Interviewer: The target is a bacterial HTH TetR-type domain-containing protein: MAVTGKQEKTKYKLAESVKECMKTAPVDKITVKNIVESCGVTRQTFYRNFLDKYDLINWYFDKLVLQSFEQIGMGHTVGESLTRKFEFILNEKVFFTEAFRSDDRNSLKEHDFELILQFYTDLIAKKTSQPLGQELQFLLEMYCQGSVYMTVKWVLGGMKDTPREMSDKLVEAMPPKLAEVFGKLKLL

The starting nanobody is: QVQLQESGGGLVQPGGSLRLSCAASGFTISDYIMSWVRQAPGEGREWVSYITALTGRAYYADSVKGRFTIARDNVKNTLYLLMDSLKSDDTAVYYCARGKGPLRFFRDFDSVAVWGQGTQVTVSS

Predicted complex (target, then binder):
Amino acid sequence: MAVTGKQEKTKYKLAESVKECMKTAPVDKITVKNIVESCGVTRQTFYRNFLDKYDLINWYFDKLVLQSFEQIGMGHTVGESLTRKFEFILNEKVFFTEAFRSDDRNSLKEHDFELILQFYTDLIAKKTSQPLGQELQFLLEMYCQGSVYMTVKWVLGGMKDTPREMSDKLVEAMPPKLAEVFGKLKLL
Amino acid sequence: QVQLQESGGGLVQPGGSLRLSCAASGFTISDYIMSWVRQAPGEGREWVSYITALTGRAYYADSVKGRFTIARDNVKNTLYLLMDSLKSDDTAVYYCARGKGPLRFFRDFDSVAVWGQGTQVTVSS
Repeated sequence: MAVTGKQEKTKYKLAESVKECMKTAPVDKITVKNIVESCGVTRQTFYRNFLDKYDLINWYFDKLVLQSFEQIGMGHTVGESLTRKFEFILNEKVFFTEAFRSDDRNSLKEHDFELILQFYTDLIAKKTSQPLGQELQFLLEMYCQGSVYMTVKWVLGGMKDTPREMSDKLVEAMPPKLAEVFGKLKLL
Repeated sequence: QVQLQESGGGLVQPGGSLRLSCAASGFTISDYIMSWVRQAPGEGREWVSYITALTGRAYYADSVKGRFTIARDNVKNTLYLLMDSLKSDDTAVYYCARGKGPLRFFRDFDSVAVWGQGTQVTVSS
């Protein structure tokens, strides 16, 4: 418990440090040395927590996104959860702009797709008590890929749509058979 | 019963190669984030690599990028770590580890759901 609490504090300390570094340098040029020096921990401490700087960035993203979808299916719809996700992104403009600008193979845009695809796959399987069929999996992959692309475009374009407007557009863009499934599960 | 069983460790000269295997039983490895962790003598544990559940996307520590490859064989329910260009700094006990689920990323060693027993890798001239 105390060790777990200390470890979590260290991870957030590192996340705050990388956000400071992002104010003056693109993610691809930030080094682990820059991050640890900014917050006064050792490189050894960093690597006990994370594989690399992208792993740290992706961890922080996971924390924010999982909070956004915490209430889904318990009275919250996909649209409400997406609105919360985009509100968190809007409140962390520098972090998300710099993180989504990177094209590294381990960058946030690649991670976002995987997280969201896995999340919806698990949600549907849990709610139906069955794994997804191949047709539904295909539609979900296509939808998640497009959703991430449009999210990145929104962020790098200056976040001009409101969180609600972004959410509404993504819900409207859902393929009909996928929307039917979410509707039957009372997630729309 | 959920179990992880590593094999393939051993003594190797610098520049050599090894393939570690981790046979999983009692669960399907593609349903979980799977990882390799190592611990050198007198050191803390360190994340080496992980592979994500659905897409199988691989991530690597800075110290091993370009030299190690994580892979999984869903038919054999086995996780692999292919290690090339080994250095003395790679000497450690290597553990296979399972996360708590496909989304639950564990970055706290006390939160790992399942550990293997470990396999020793020694890189020595």

How does it sit?

Designer: Numbering each chain sequentially, without an antibody scheme, CDR2 lies against the target helix carrying E114, L117 and Q118. In CDR3, L103 meets target L115, Q118 and F119, while R107 rests against target F50 and W59 and pairs with D55. The framework covers the target loop around L51. All structures and binding outcomes here are predictions, with no experiment behind them.

Interviewer: What does D108F do in CDR3?

Designer: Its predicted effect is strongly negative. The aspartate only grazes target Q7 and K11, yet with phenylalanine no reliable pose emerges. The starting design remains the parent, our best so far.

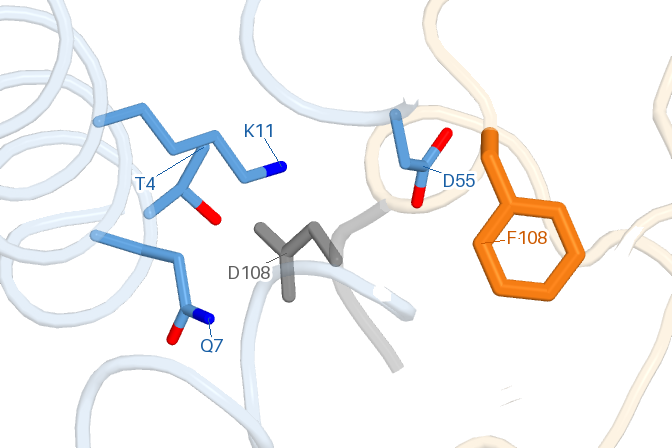
D108F overlaid on the parent's pose near target Q7 and K11, with the old side chain gray, the new orange and target residues blue. Here and below, any dashes link polar atoms that lie close in one sampled model; the discussion ignores those that don't recur across predictions.

Interviewer: And nearby D110V?

Designer: Strongly negative too. Aspartate just brushes target V3, and the valine variant cannot be placed confidently. So faint a contact doesn't explain the loss.

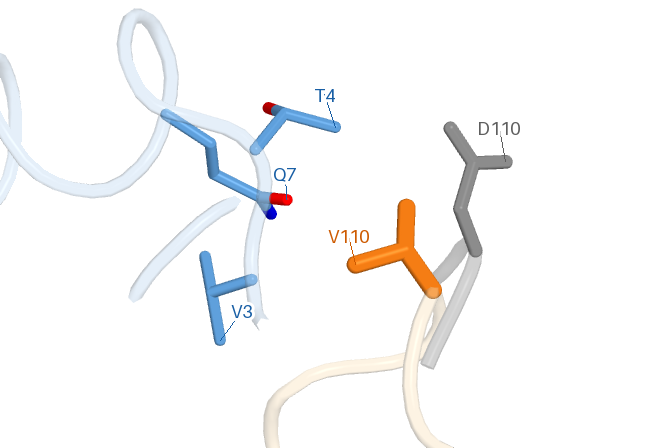
D110V near target V3, T4 and Q7.

Interviewer: What about Y59H in CDR2?

Designer: The predicted effect is neutral, so the parent stays. Either ring rests on target N106. Meanwhile, target E114 trades a hydrogen bond with binder T52 for a salt bridge with binder R57.

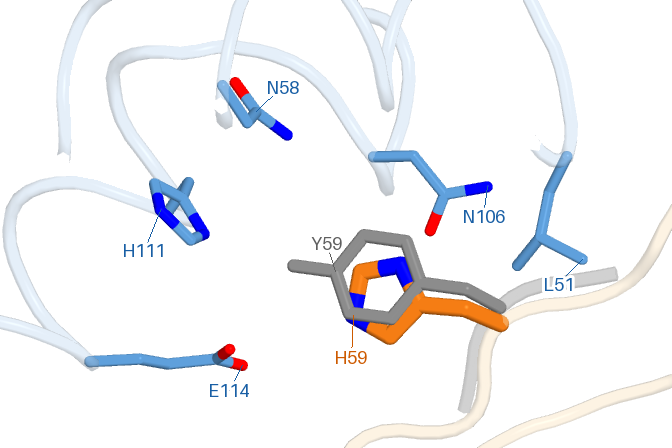
Y59H with target N106 and E114.

Interviewer: How does F105R fare in CDR3?

Designer: The prediction is sharply negative. Phenylalanine lightly touches target D55 and D62. Arginine might seem suited to those acids, but it leaves the pose uncertain, perhaps because the ring supports the loop's shape.

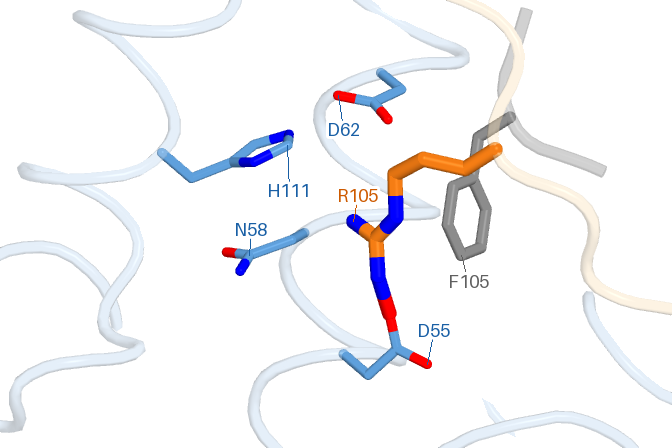
F105R near target D55 and D62.

Interviewer: And T52G in CDR2?

Designer: A large negative effect is predicted. Glycine removes the hydroxyl that bonds to target E114, and no dependable pose remains. Y59H loses that bond harmlessly, so added backbone flexibility may matter more.

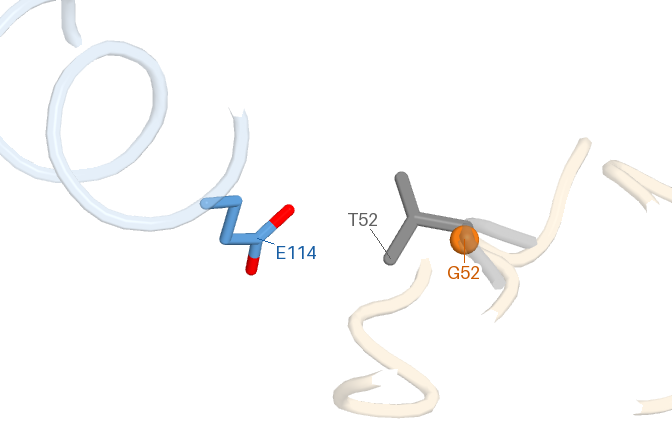
T52G beside target E114.

Interviewer: What happens with F106H in CDR3?

Designer: The predicted effect is positive, and this variant becomes the parent. Neither ring touches the target consistently, so the contacts offer no explanation.

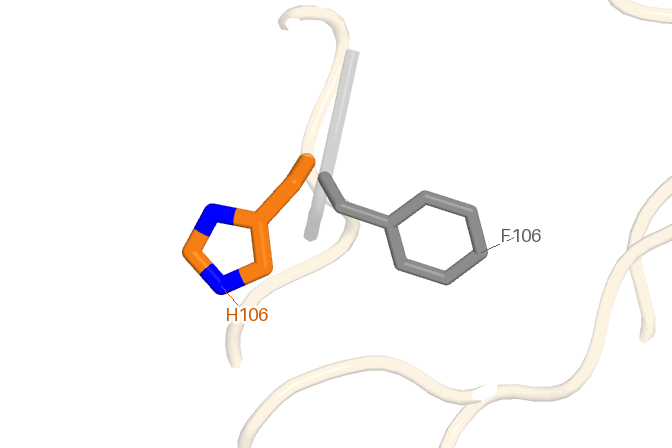
F106H, with no target residue close enough to draw.

Interviewer: What about T55R in CDR2?

Designer: It comes out positive and is carried forward. In this parent, threonine only skims target E114 and L117. Arginine lies against both and F113, forming a salt bridge with E114. Its length and charge probably suit this partly greasy, partly acidic helix face.

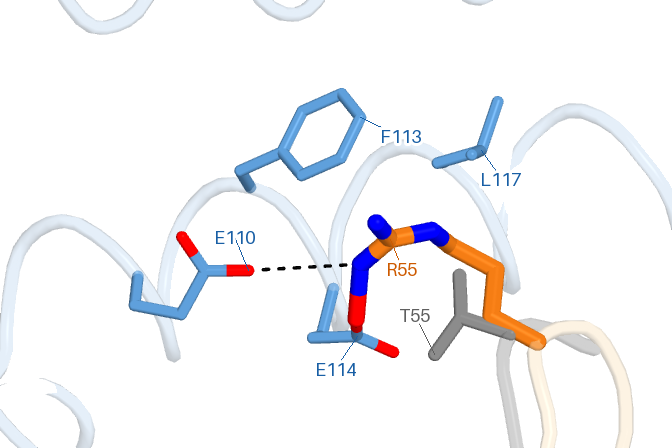
T55R with target F113, E114 and L117.

Interviewer: And Y59S?

Designer: The predicted effect is strongly negative. Serine hydrogen-bonds to target N106 where tyrosine packed against it. Although binder R57 gains a salt bridge to target E114, binder R55 loses its own, and L54 loses contacts with target Q118 and T121. A ring here may help seat CDR2.

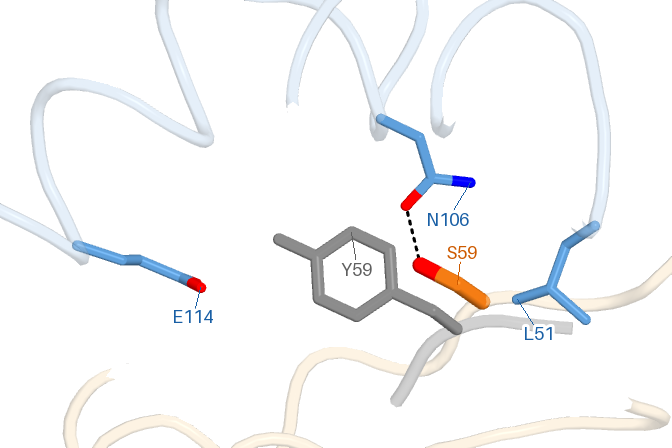
Y59S with target L51, N106 and E114.

Interviewer: What does R55F do?

Designer: It is heavily negative in the prediction, with no trustworthy pose. Phenylalanine could in principle cover target F113 and L117, but it cannot replace arginine's salt bridge to E114.

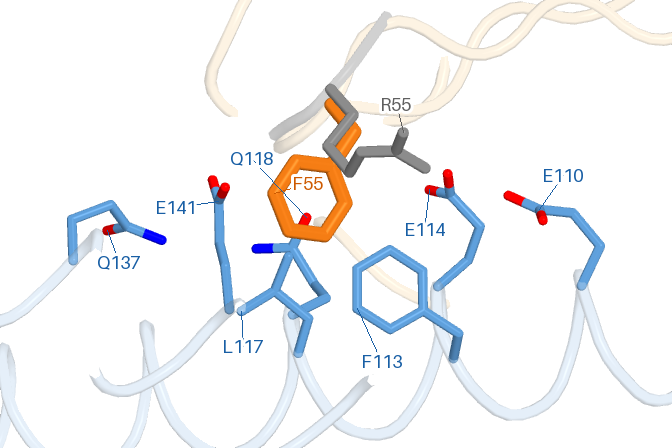
R55F overlaid on the parent's pose near target F113, E114 and L117.

Interviewer: And R55H?

Designer: Again strongly negative. Histidine touches target E114 but gives up the salt bridge and the packing against F113 and L117. Shorter and mostly uncharged, it supports the idea that reach and charge both count.

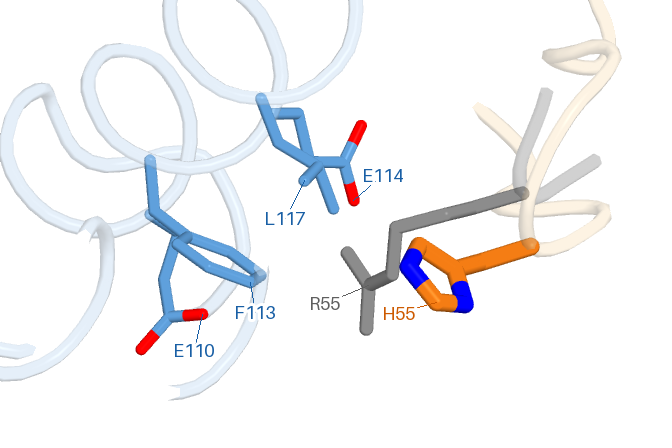
R55H with target F113, E114 and L117.

Interviewer: How about Y59D?

Designer: The prediction shows a large negative effect. The ring against target N106 is gone, and the binder's placement becomes uncertain. Histidine's tolerance, set against serine and aspartate, suggests a need for a flat ring.

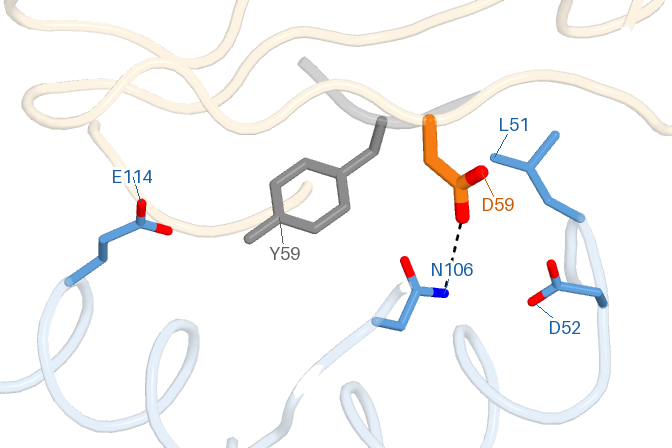
Y59D near target L51, D52 and N106.

Interviewer: What of A53L in CDR2?

Designer: Its predicted effect is steeply negative. Leucine presses on target Q118, which alanine hardly reaches, but binder L54 loses its backbone hydrogen bond to that glutamine, and R55 leaves target L117. The bulk may push the loop away.

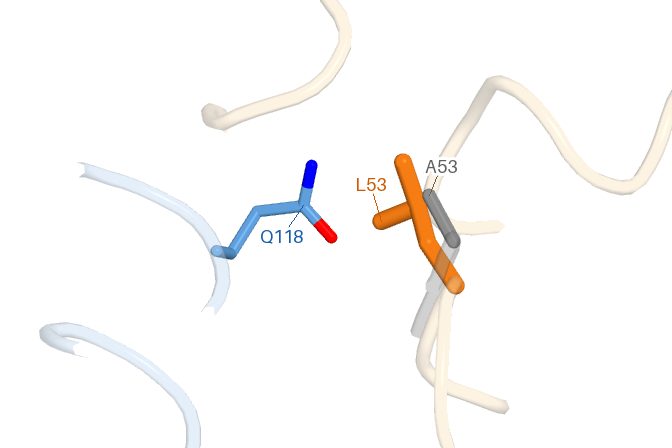
A53L beside target Q118.

Interviewer: And D110L in CDR3?

Designer: Strongly negative, with no convincing pose. Here the aspartate merely brushes target Q7. Since valine also fails, aspartate may serve the loop's own structure in a way hydrophobic side chains cannot.

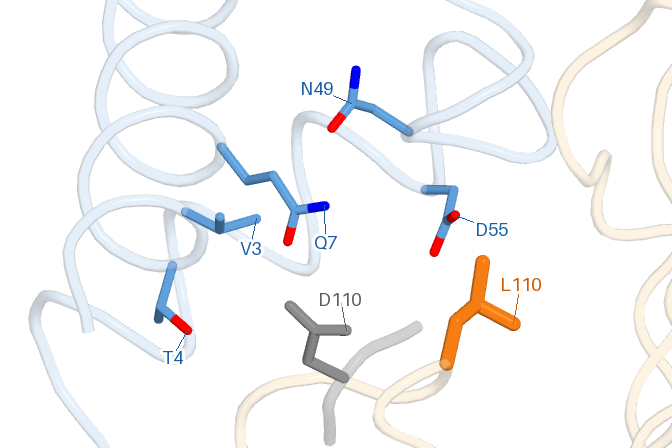
D110L overlaid on the parent's pose near target V3, T4 and Q7.

Interviewer: What does R104F do in that loop?

Designer: The predicted effect is positive, making this the new parent. Arginine touches only target L66, whereas phenylalanine also reaches D62 and L115. A hydrophobic ring plausibly suits the two leucines better. Elsewhere, binder D108 no longer sits close to the like-charged target E8.

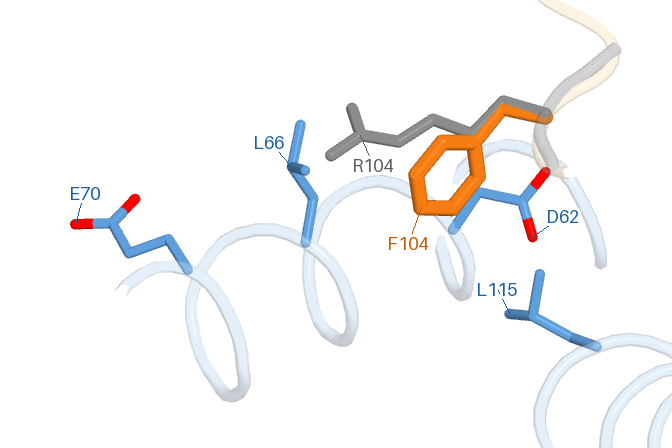
R104F with target D62, L66 and L115.

Interviewer: And H106M?

Designer: That mutation is predicted to be negative. Histidine now grazes target K11 and W59, while methionine makes no lasting contact. Despite gains elsewhere, binder L103 and F104 both lose target L115, suggesting an indirect effect on loop shape.

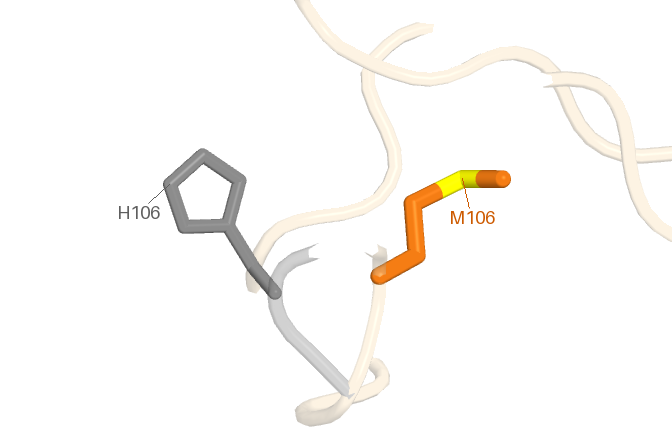
H106M, with no target residue close enough to draw.

Interviewer: How does R107N fare?

Designer: The predicted effect is negative. Asparagine keeps the backbone hydrogen bond to target K11 and the packing against F50 and W59, but a hydrogen bond to D55 replaces the salt bridges to D55 and D62. Binder F104 also loses target D62 and L115. This acidic patch seems to favor a positive charge.

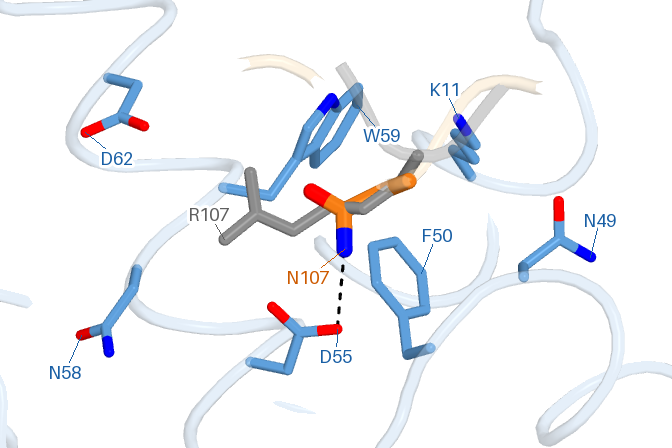
R107N with target F50, D55, W59 and D62.

Interviewer: What about D108F on this parent?

Designer: The prediction is again strongly negative. Phenylalanine lies against target K11, F50 and W59, where aspartate only skimmed Q7 and K11. However, binder R107 loses its backbone bond to target K11, and F104 loses target L115. The new packing apparently displaces more useful contacts.

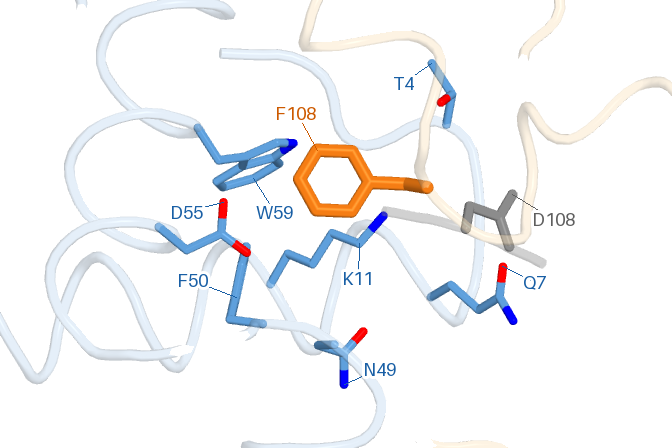
D108F with target K11, F50 and W59.

Interviewer: And A53Y?

Designer: It has a large negative predicted effect. Like leucine, tyrosine leans on target Q118 more than alanine does, and binder L54 loses its backbone bond there. This position appears to need a small residue.

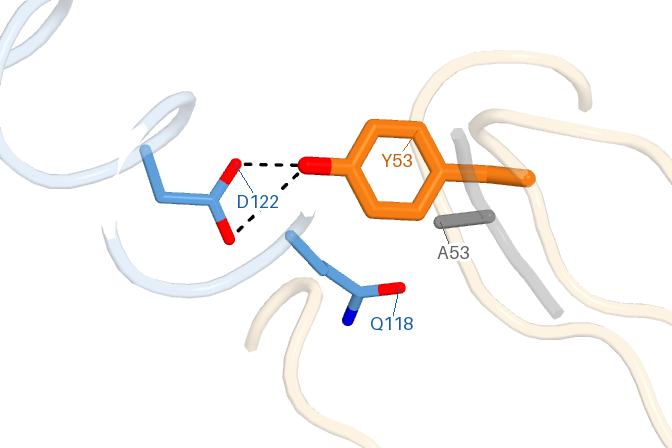
A53Y near target Q118 and D122.

Interviewer: Which design is best overall?

Designer: The one carrying T55R, R104F and F106H, which is predicted to be far better than the start and has a confidently modelled interface: QVQLQESGGGLVQPGGSLRLSCAASGFTISDYIMSWVRQAPGEGREWVSYITALRGRAYYADSVKGRFTIARDNVKNTLYLLMDSLKSDDTAVYYCARGKGPLFFHRDFDSVAVWGQGTQVTVSS

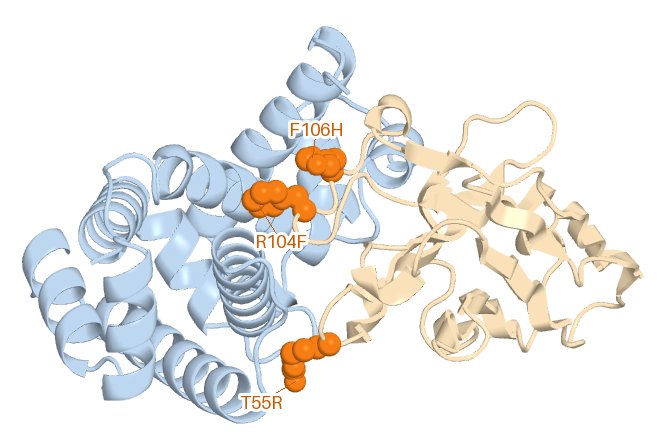
The final complex, target pale blue and binder pale orange, with T55R, R104F and F106H as orange spheres.

Interviewer: So what does this target want from a binder?

Designer: In CDR2, the predictions favor a long, positive side chain at 55 for target E114 and a ring at 59 for target N106. They also favor threonine at 52 and a small residue at 53, which seems to let L54's backbone reach target Q118.

In CDR3, they favor a hydrophobic ring at 104 against target L66 and L115, histidine at 106, and arginine at 107 for target D55 and D62. Binder L103 and the framework contacts around target L51 also carry the modelled interface, though no mutation tests them.

They argue against bulk at 53, losing the ring at 59, arginine at 105, and hydrophobic replacements for D108 or D110. A residue that hardly touches this target is not necessarily free to change.